Designing a minibinder against a PIN domain

The target is a PIN domain-containing protein, from a family best known for ribonucleases. Its site combines a loop bearing a proline and a phenylalanine, the neighboring helices, and a lysine-rich stretch with more hydrophobic side chains.

Target sequence: MNIVLDTNVLVAGLLSPFGACGEIVRMVSSGELVLSFDARVLSEYNEVLRRQKFKFEEEKVAVLLEYIEYRGQTAASSPLINPLPDADDEPFLETAIASQTACLVTGNQNHFPAELCQGIKVFSPKKFLIFYKKQKRQKKYRMTKYSGR

The starting binder, with 64 residues and three helices: SKEELAEELIELVEERFDLLKEIFGEEELFQDEEDAFEEFKRNYDKYSEREIRFYLSYAKFFFR

All structures are modeled, and every verdict on binding is a prediction from those models rather than a measurement. Substitutions always refer to the binder, and each mutant is built on and compared with the best design so far.

Tyr55Phe with Arg64Asn ranks about level with the start and is not kept. Position 55, in helix 3, rests against target Pro17 and Phe18 with either ring, so the hydroxyl seems dispensable. The terminal residue only grazes target Lys55 and Glu57 in both versions.

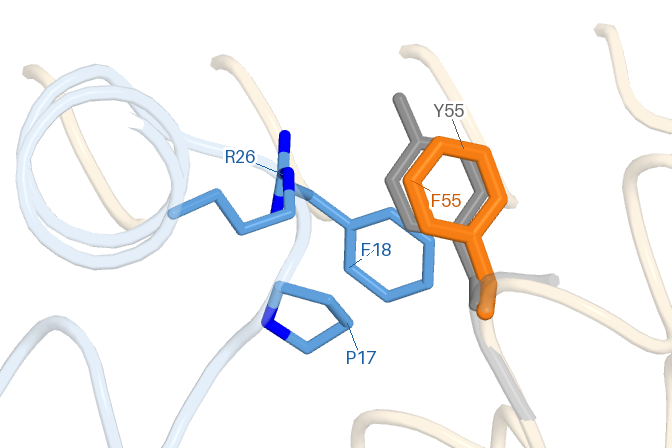
Tyr55Phe near target Pro17, Phe18 and Arg26, with the old side chain gray, the new one orange and target residues blue. Each close-up shows one of several predicted models, with close polar atoms joined by dashes; only those that persist from model to model count as bonds in the text.

The mutant Leu20Tyr, Glu33Phe, Phe40Thr, Arg64Leu is less likely to bind, by the model. Tyr20 adds target Ser16 to the leucine's contacts, and Leu64 meets target Glu57. However, Phe33 cannot make the glutamate's hydrogen bond to the target Cys21 backbone, and Thr40 offers target Phe18 less surface than a ring. Either loss could outweigh the gains.

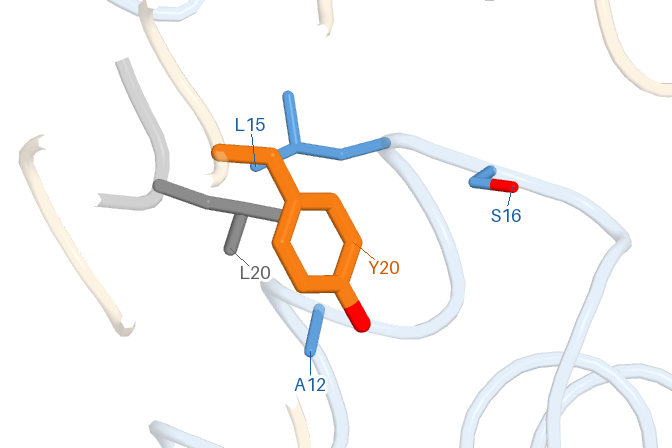
Leu20Tyr beside target Ala12, Leu15 and Ser16.

Arg16Phe plus Phe24Gln ranks far lower. These helix 1 residues originally lie against target Leu15 and Asn8, respectively. The mutant cannot be placed reliably on the target, so contacts cannot tell us which substitution matters.

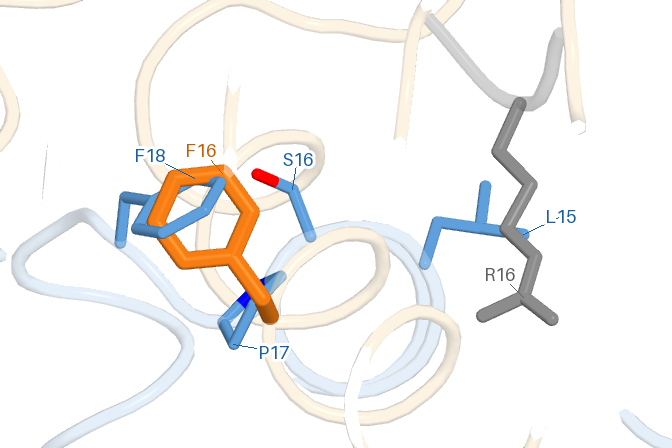
Arg16Phe, overlaid on the earlier pose, near target Leu15, Ser16, Pro17 and Phe18.

Tyr55Ala and Phe61Trp together are expected to hurt badly, and the binding mode becomes uncertain. Alanine removes the ring covering target Pro17 and Phe18, a plausible cost, while tryptophan adds bulk where Phe61 met target Lys60.

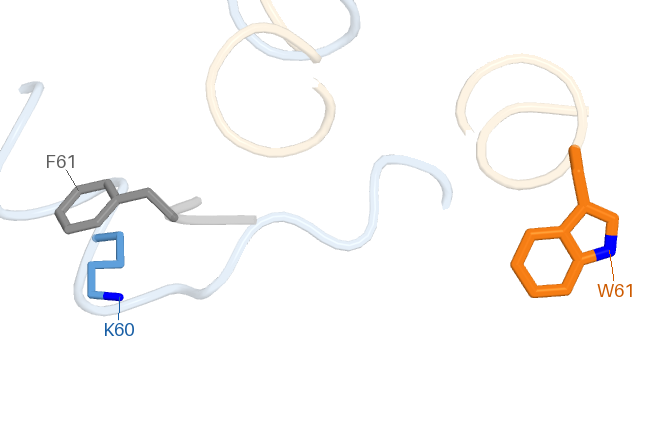
Phe61Trp, overlaid on the earlier pose, beside target Lys60.

With Glu15Ile, Phe17Ile and Leu19Tyr in helix 1, the design ranks much lower and has no dependable pose. The first two positions had little target contact, but Leu19 sat among target Leu15, Lys53 and Phe54. A tyrosine may be too large there, though it is not tested alone.

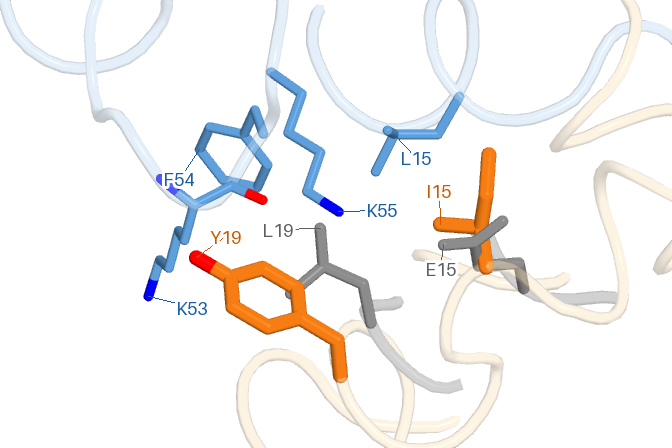
Leu19Tyr and Glu15Ile, overlaid on the earlier pose, near target Leu15, Lys53, Phe54 and Lys55.

Combining Tyr55Phe, Tyr58His and Phe62Leu makes the design far more likely to bind, by the model, and it becomes the best design so far. His58 in helix 3 keeps the tyrosine's hydrogen bond to the target Gly13 backbone, adds one to Arg26, and newly touches Gly22 and Val25. In the tail, Leu62 retains target Leu14, Lys60 and Leu64 and also reaches Phe56. These smaller side chains may simply fit more closely. Phe55 keeps its contacts and looked neutral earlier, which points toward the other two substitutions without separating them.

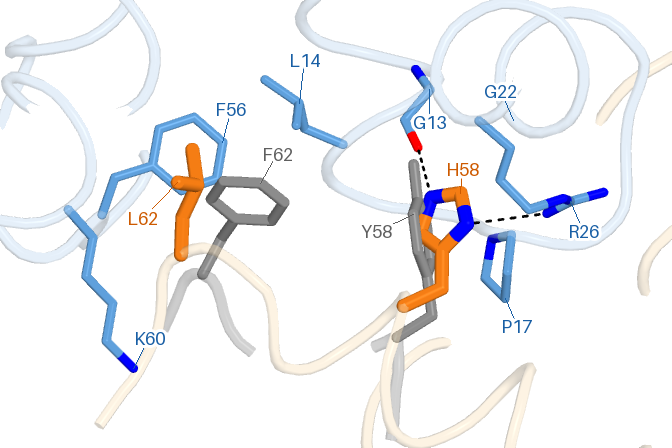
Phe62Leu and Tyr58His among target Gly13, Leu14, Pro17, Gly22, Arg26, Phe56 and Lys60.

Arg16Tyr, Phe24Met, Glu27Thr and Leu29Glu rank far lower as a set. Tyr16 loses the arginine's hydrogen bond to the target Leu15 backbone, and Met24 loses target Asn8, while position 27 stays peripheral. Glu29 gains a hydrogen bond to the target Gln109 backbone but leaves Cys21, perhaps a poor trade for hydrophobic contact. Binder His58 also loses its bond to target Arg26.

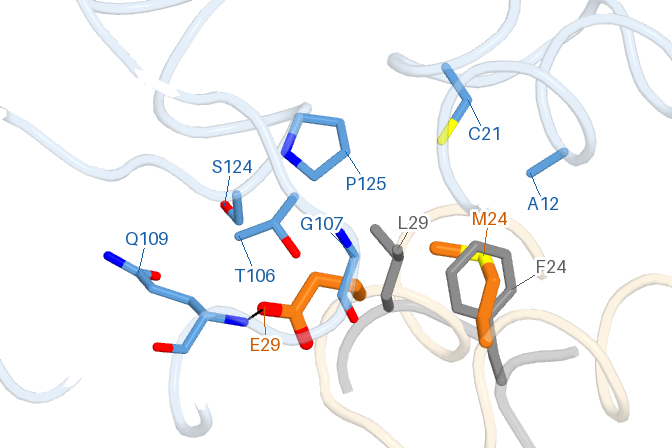
Leu29Glu and Phe24Met near target Ala12, Cys21, Thr106, Gly107, Gln109, Ser124 and Pro125.

The mutant Ile23Glu, Glu33Ser, Ala36His, Phe61Met ranks higher, and all four substitutions carry forward. Glu23 preserves contact with target Phe54 and adds a salt bridge to Lys53. In helix 2, Ser33 trades the bond to target Cys21 for hydrogen bonds to Ser16 and the Phe18 backbone, and His36 extends from target Phe18 to Gly19. Met61 only brushes the surface where Phe61 met target Leu14. The added polar pairings plausibly explain the gain.

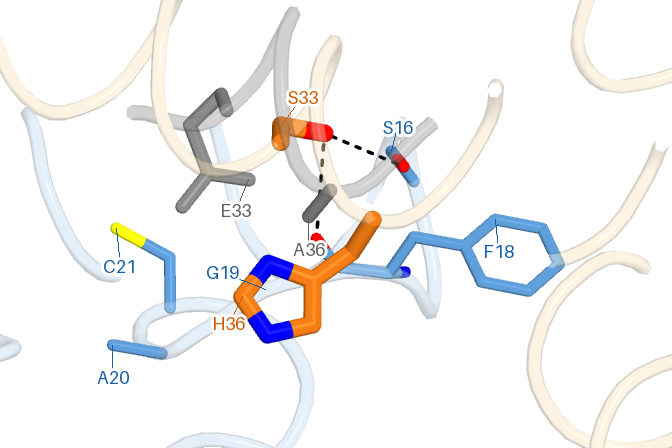
Glu33Ser and Ala36His beside target Ser16, Phe18, Gly19, Ala20 and Cys21.

Arg16Asn, Ser33Gln, Ala59Leu and Met61Ala are expected to hurt a great deal. Asn16 still bonds to target Leu15, Leu59 still meets target Pro17, and position 61 had little contact to lose. The clearest change is at 33, where glutamine bonds to the target Ala12 backbone in place of Ser16 and Phe18. Its length may suit this loop less well.

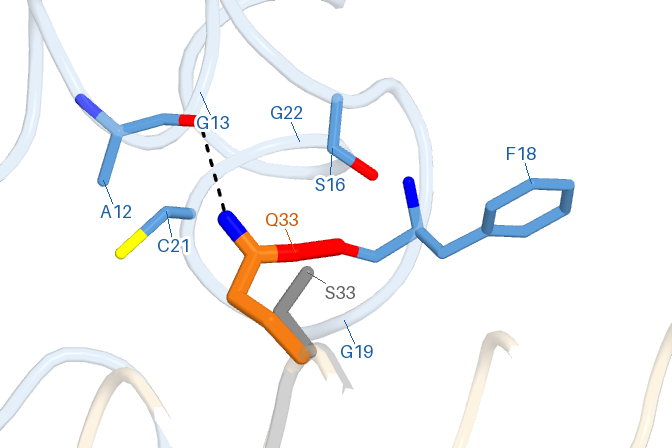
Ser33Gln near target Ala12, Gly13, Ser16, Phe18, Gly19, Cys21 and Gly22.

Leu9Trp, Leu29Val and Met61Asp send the ranking far down, with no trustworthy placement on the target. Tryptophan could crowd target Phe18, and valine may fall short of the leucine's partners, target Cys21 and Gly107. Aspartate adds charge at a marginal position. The cause remains open.

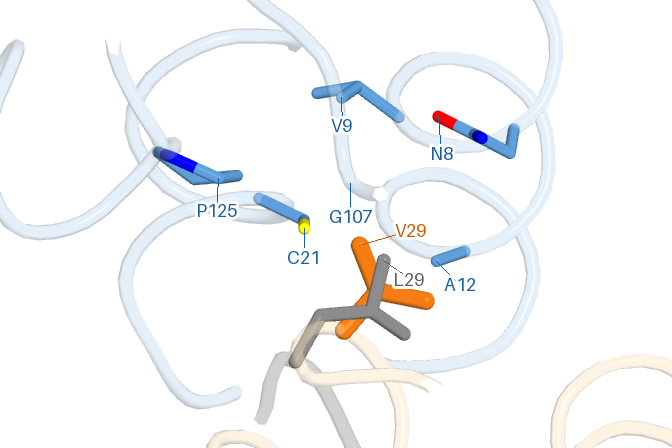
Leu29Val near target Asn8, Val9, Ala12, Cys21, Gly107 and Pro125.

Leu62Asp with Phe63Tyr is less likely to bind, by the model. Asp62 forms a salt bridge with target Lys60 but abandons Leu14, Phe56, Val61 and Leu64, along with the backbone hydrogen bond to Glu57. Tyr63 moves from target Lys55 and Phe56 to Ser29 and Leu64. The charge pair apparently cannot replace the tail's hydrophobic anchor.

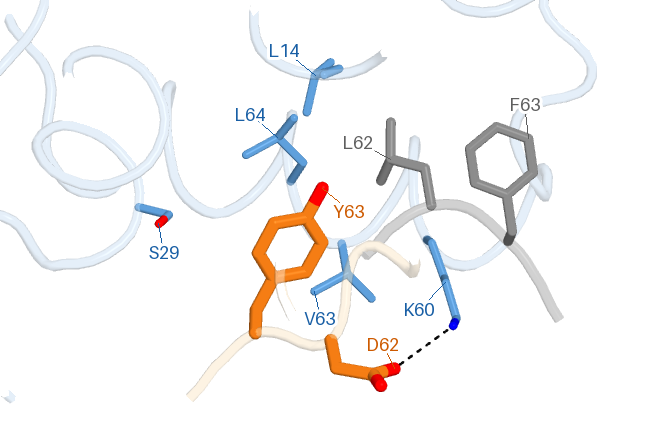
Leu62Asp and Phe63Tyr, with the old binder overlaid on the new pose, near target Leu14, Ser29, Lys60, Val63 and Leu64.

The mutant Leu20Asn, Glu23Leu, Glu27Asn, Leu29Trp ranks lower. Trp29 spreads beyond the leucine's contacts to target Asn8, Val9, Ala12 and Pro125, and Asn27 stays at the edge. Meanwhile, Asn20 loses target Ala12, and Leu23 gives up the salt bridge to target Lys53. Broader contact at one position does not seem to offset those losses.

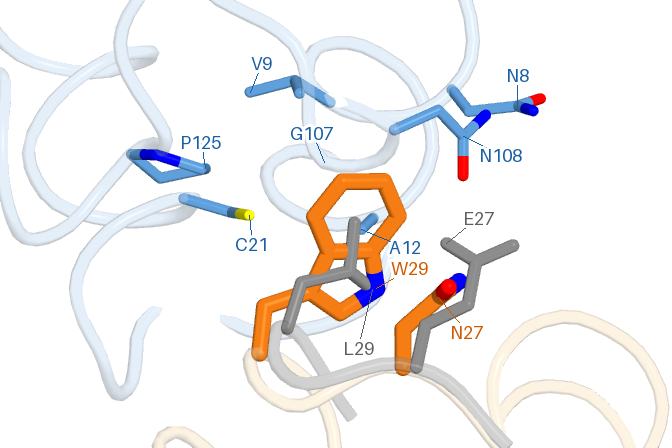
Leu29Trp and Glu27Asn near target Asn8, Val9, Ala12, Cys21, Gly107, Asn108 and Pro125.

Phe17Glu, Leu20Lys, Lys60Glu and Phe63Val are expected to make little difference and are not kept. Binder positions 17 and 60 go from faint contact to nothing consistent. Lys20 keeps target Leu15 but loses Ala12, and Val63 only skims target Lys55 and Phe56. This suggests that neither Leu20's contact with Ala12 nor the ring at 63 is essential.

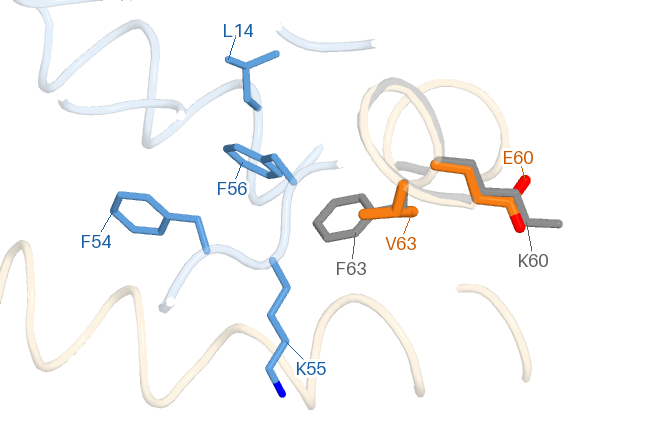
Phe63Val and Lys60Glu near target Leu14, Phe54, Lys55 and Phe56.

Leu19Ile plus Glu28Arg leaves the ranking essentially unchanged, so the best design so far stands. Ile19 loses target Leu15 but holds Lys53 and Phe54, suggesting that a similar aliphatic side chain suffices. Position 28 loses only a glancing approach to target Ser124 and Lys126.

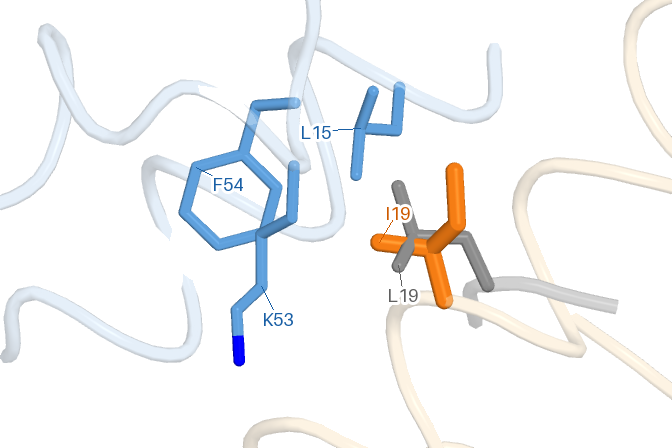
Leu19Ile beside target Leu15, Lys53 and Phe54.

Glu23Arg and His36Phe make the design much less likely to bind, by the model. Arg23 replaces the salt bridge with a positive charge close to target Arg51 and Lys53, making repulsion the likely explanation. Phe36 keeps the histidine's contacts with target Phe18 and Gly19, although binder Ser33 loses its bond to target Ser16.

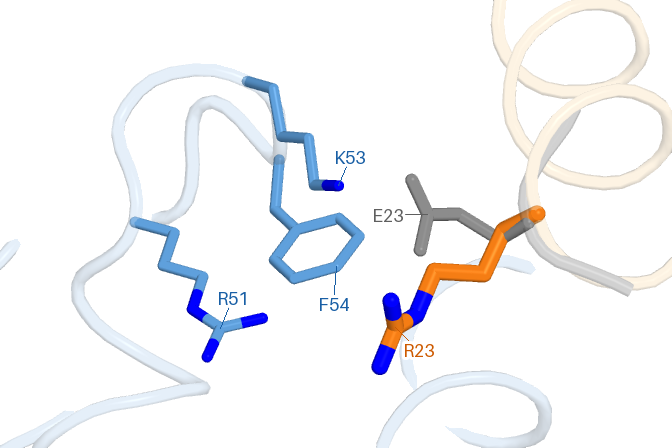
Glu23Arg near target Arg51, Lys53 and Phe54.

Phe37Tyr with Phe54Glu is expected to help, and both are kept. Tyr37 in helix 2 still lies against target Phe18, and Glu54 in helix 3 against target Arg26. An acid may complement that arginine, but no salt bridge appears. Elsewhere, binder Phe17 gains target Ser16 and Phe18 while binder Val13 loses contact, so the contacts do not clearly explain the improvement.

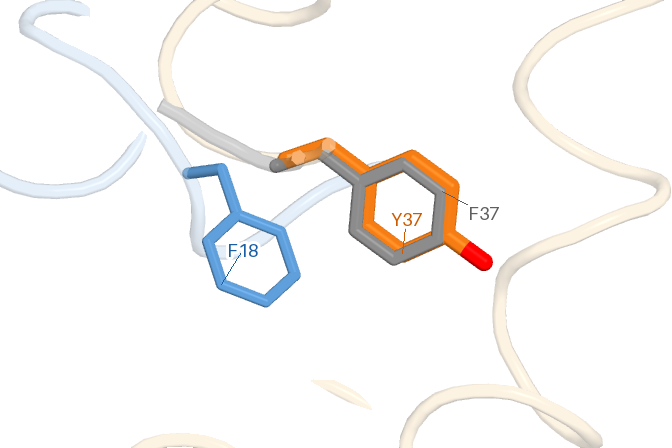
Phe37Tyr beside target Phe18.

Ala59Leu, Leu62Val and Phe63Gln rank about the same and are not adopted. Leu59 stays on target Pro17. Val62 retains the leucine's hydrophobic partners and the backbone bond to target Glu57, while Gln63 loses target Lys55 and Phe56 but keeps its backbone bond to Lys60. The tail seems to depend more on position 62 than on the side chain at 63.

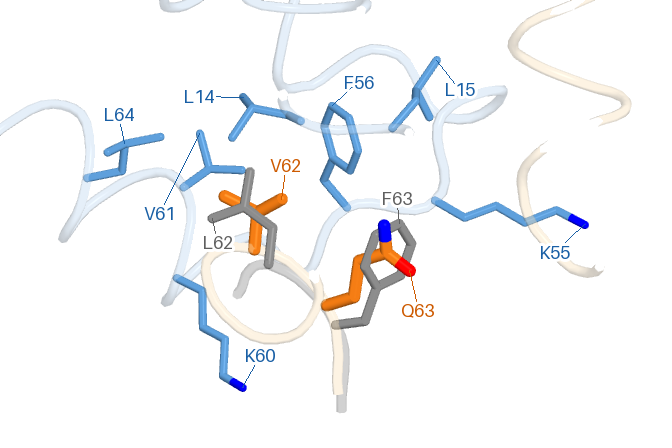
Leu62Val and Phe63Gln near target Leu14, Leu15, Lys55, Phe56, Lys60, Val61 and Leu64.

The overall best design carries Ile23Glu, Glu33Ser, Ala36His, Phe37Tyr, Phe54Glu, Tyr55Phe, Tyr58His, Phe61Met and Phe62Leu. It ranks far above the start, with a confidently predicted interface.

Final sequence: SKEELAEELIELVEERFDLLKEEFGEEELFQDSEDHYEEFKRNYDKYSEREIREFLSHAKMLFR

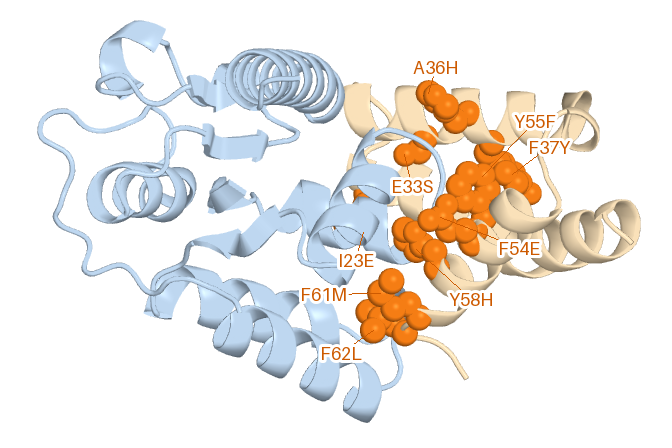
The final complex, with the target pale blue, the binder pale orange and side chains that differ from the start as orange spheres.

Most of these preferences are inferred from grouped substitutions. The predictions favor surrounding target Phe18 with binder Leu9 and rings at 36, 37, 40 and 55, with a small polar residue at 33 bonding to the loop's backbone. They favor histidine at 58, linking target Gly13 and Arg26, and leucine or valine at 62 against target Leu14, Phe56, Val61 and Leu64. Along the rest of the interface, they favor Arg16 by target Leu15, leucine or isoleucine at 19, Phe24 and Leu29 near target Asn8, and glutamate at 23 facing target Lys53. Positions 28, 60, 63 and 64 appear more forgiving. What the predictions discourage is positive charge at 23, an acid replacing the leucine at 29 or 62, and loss of the rings that cover target Phe18.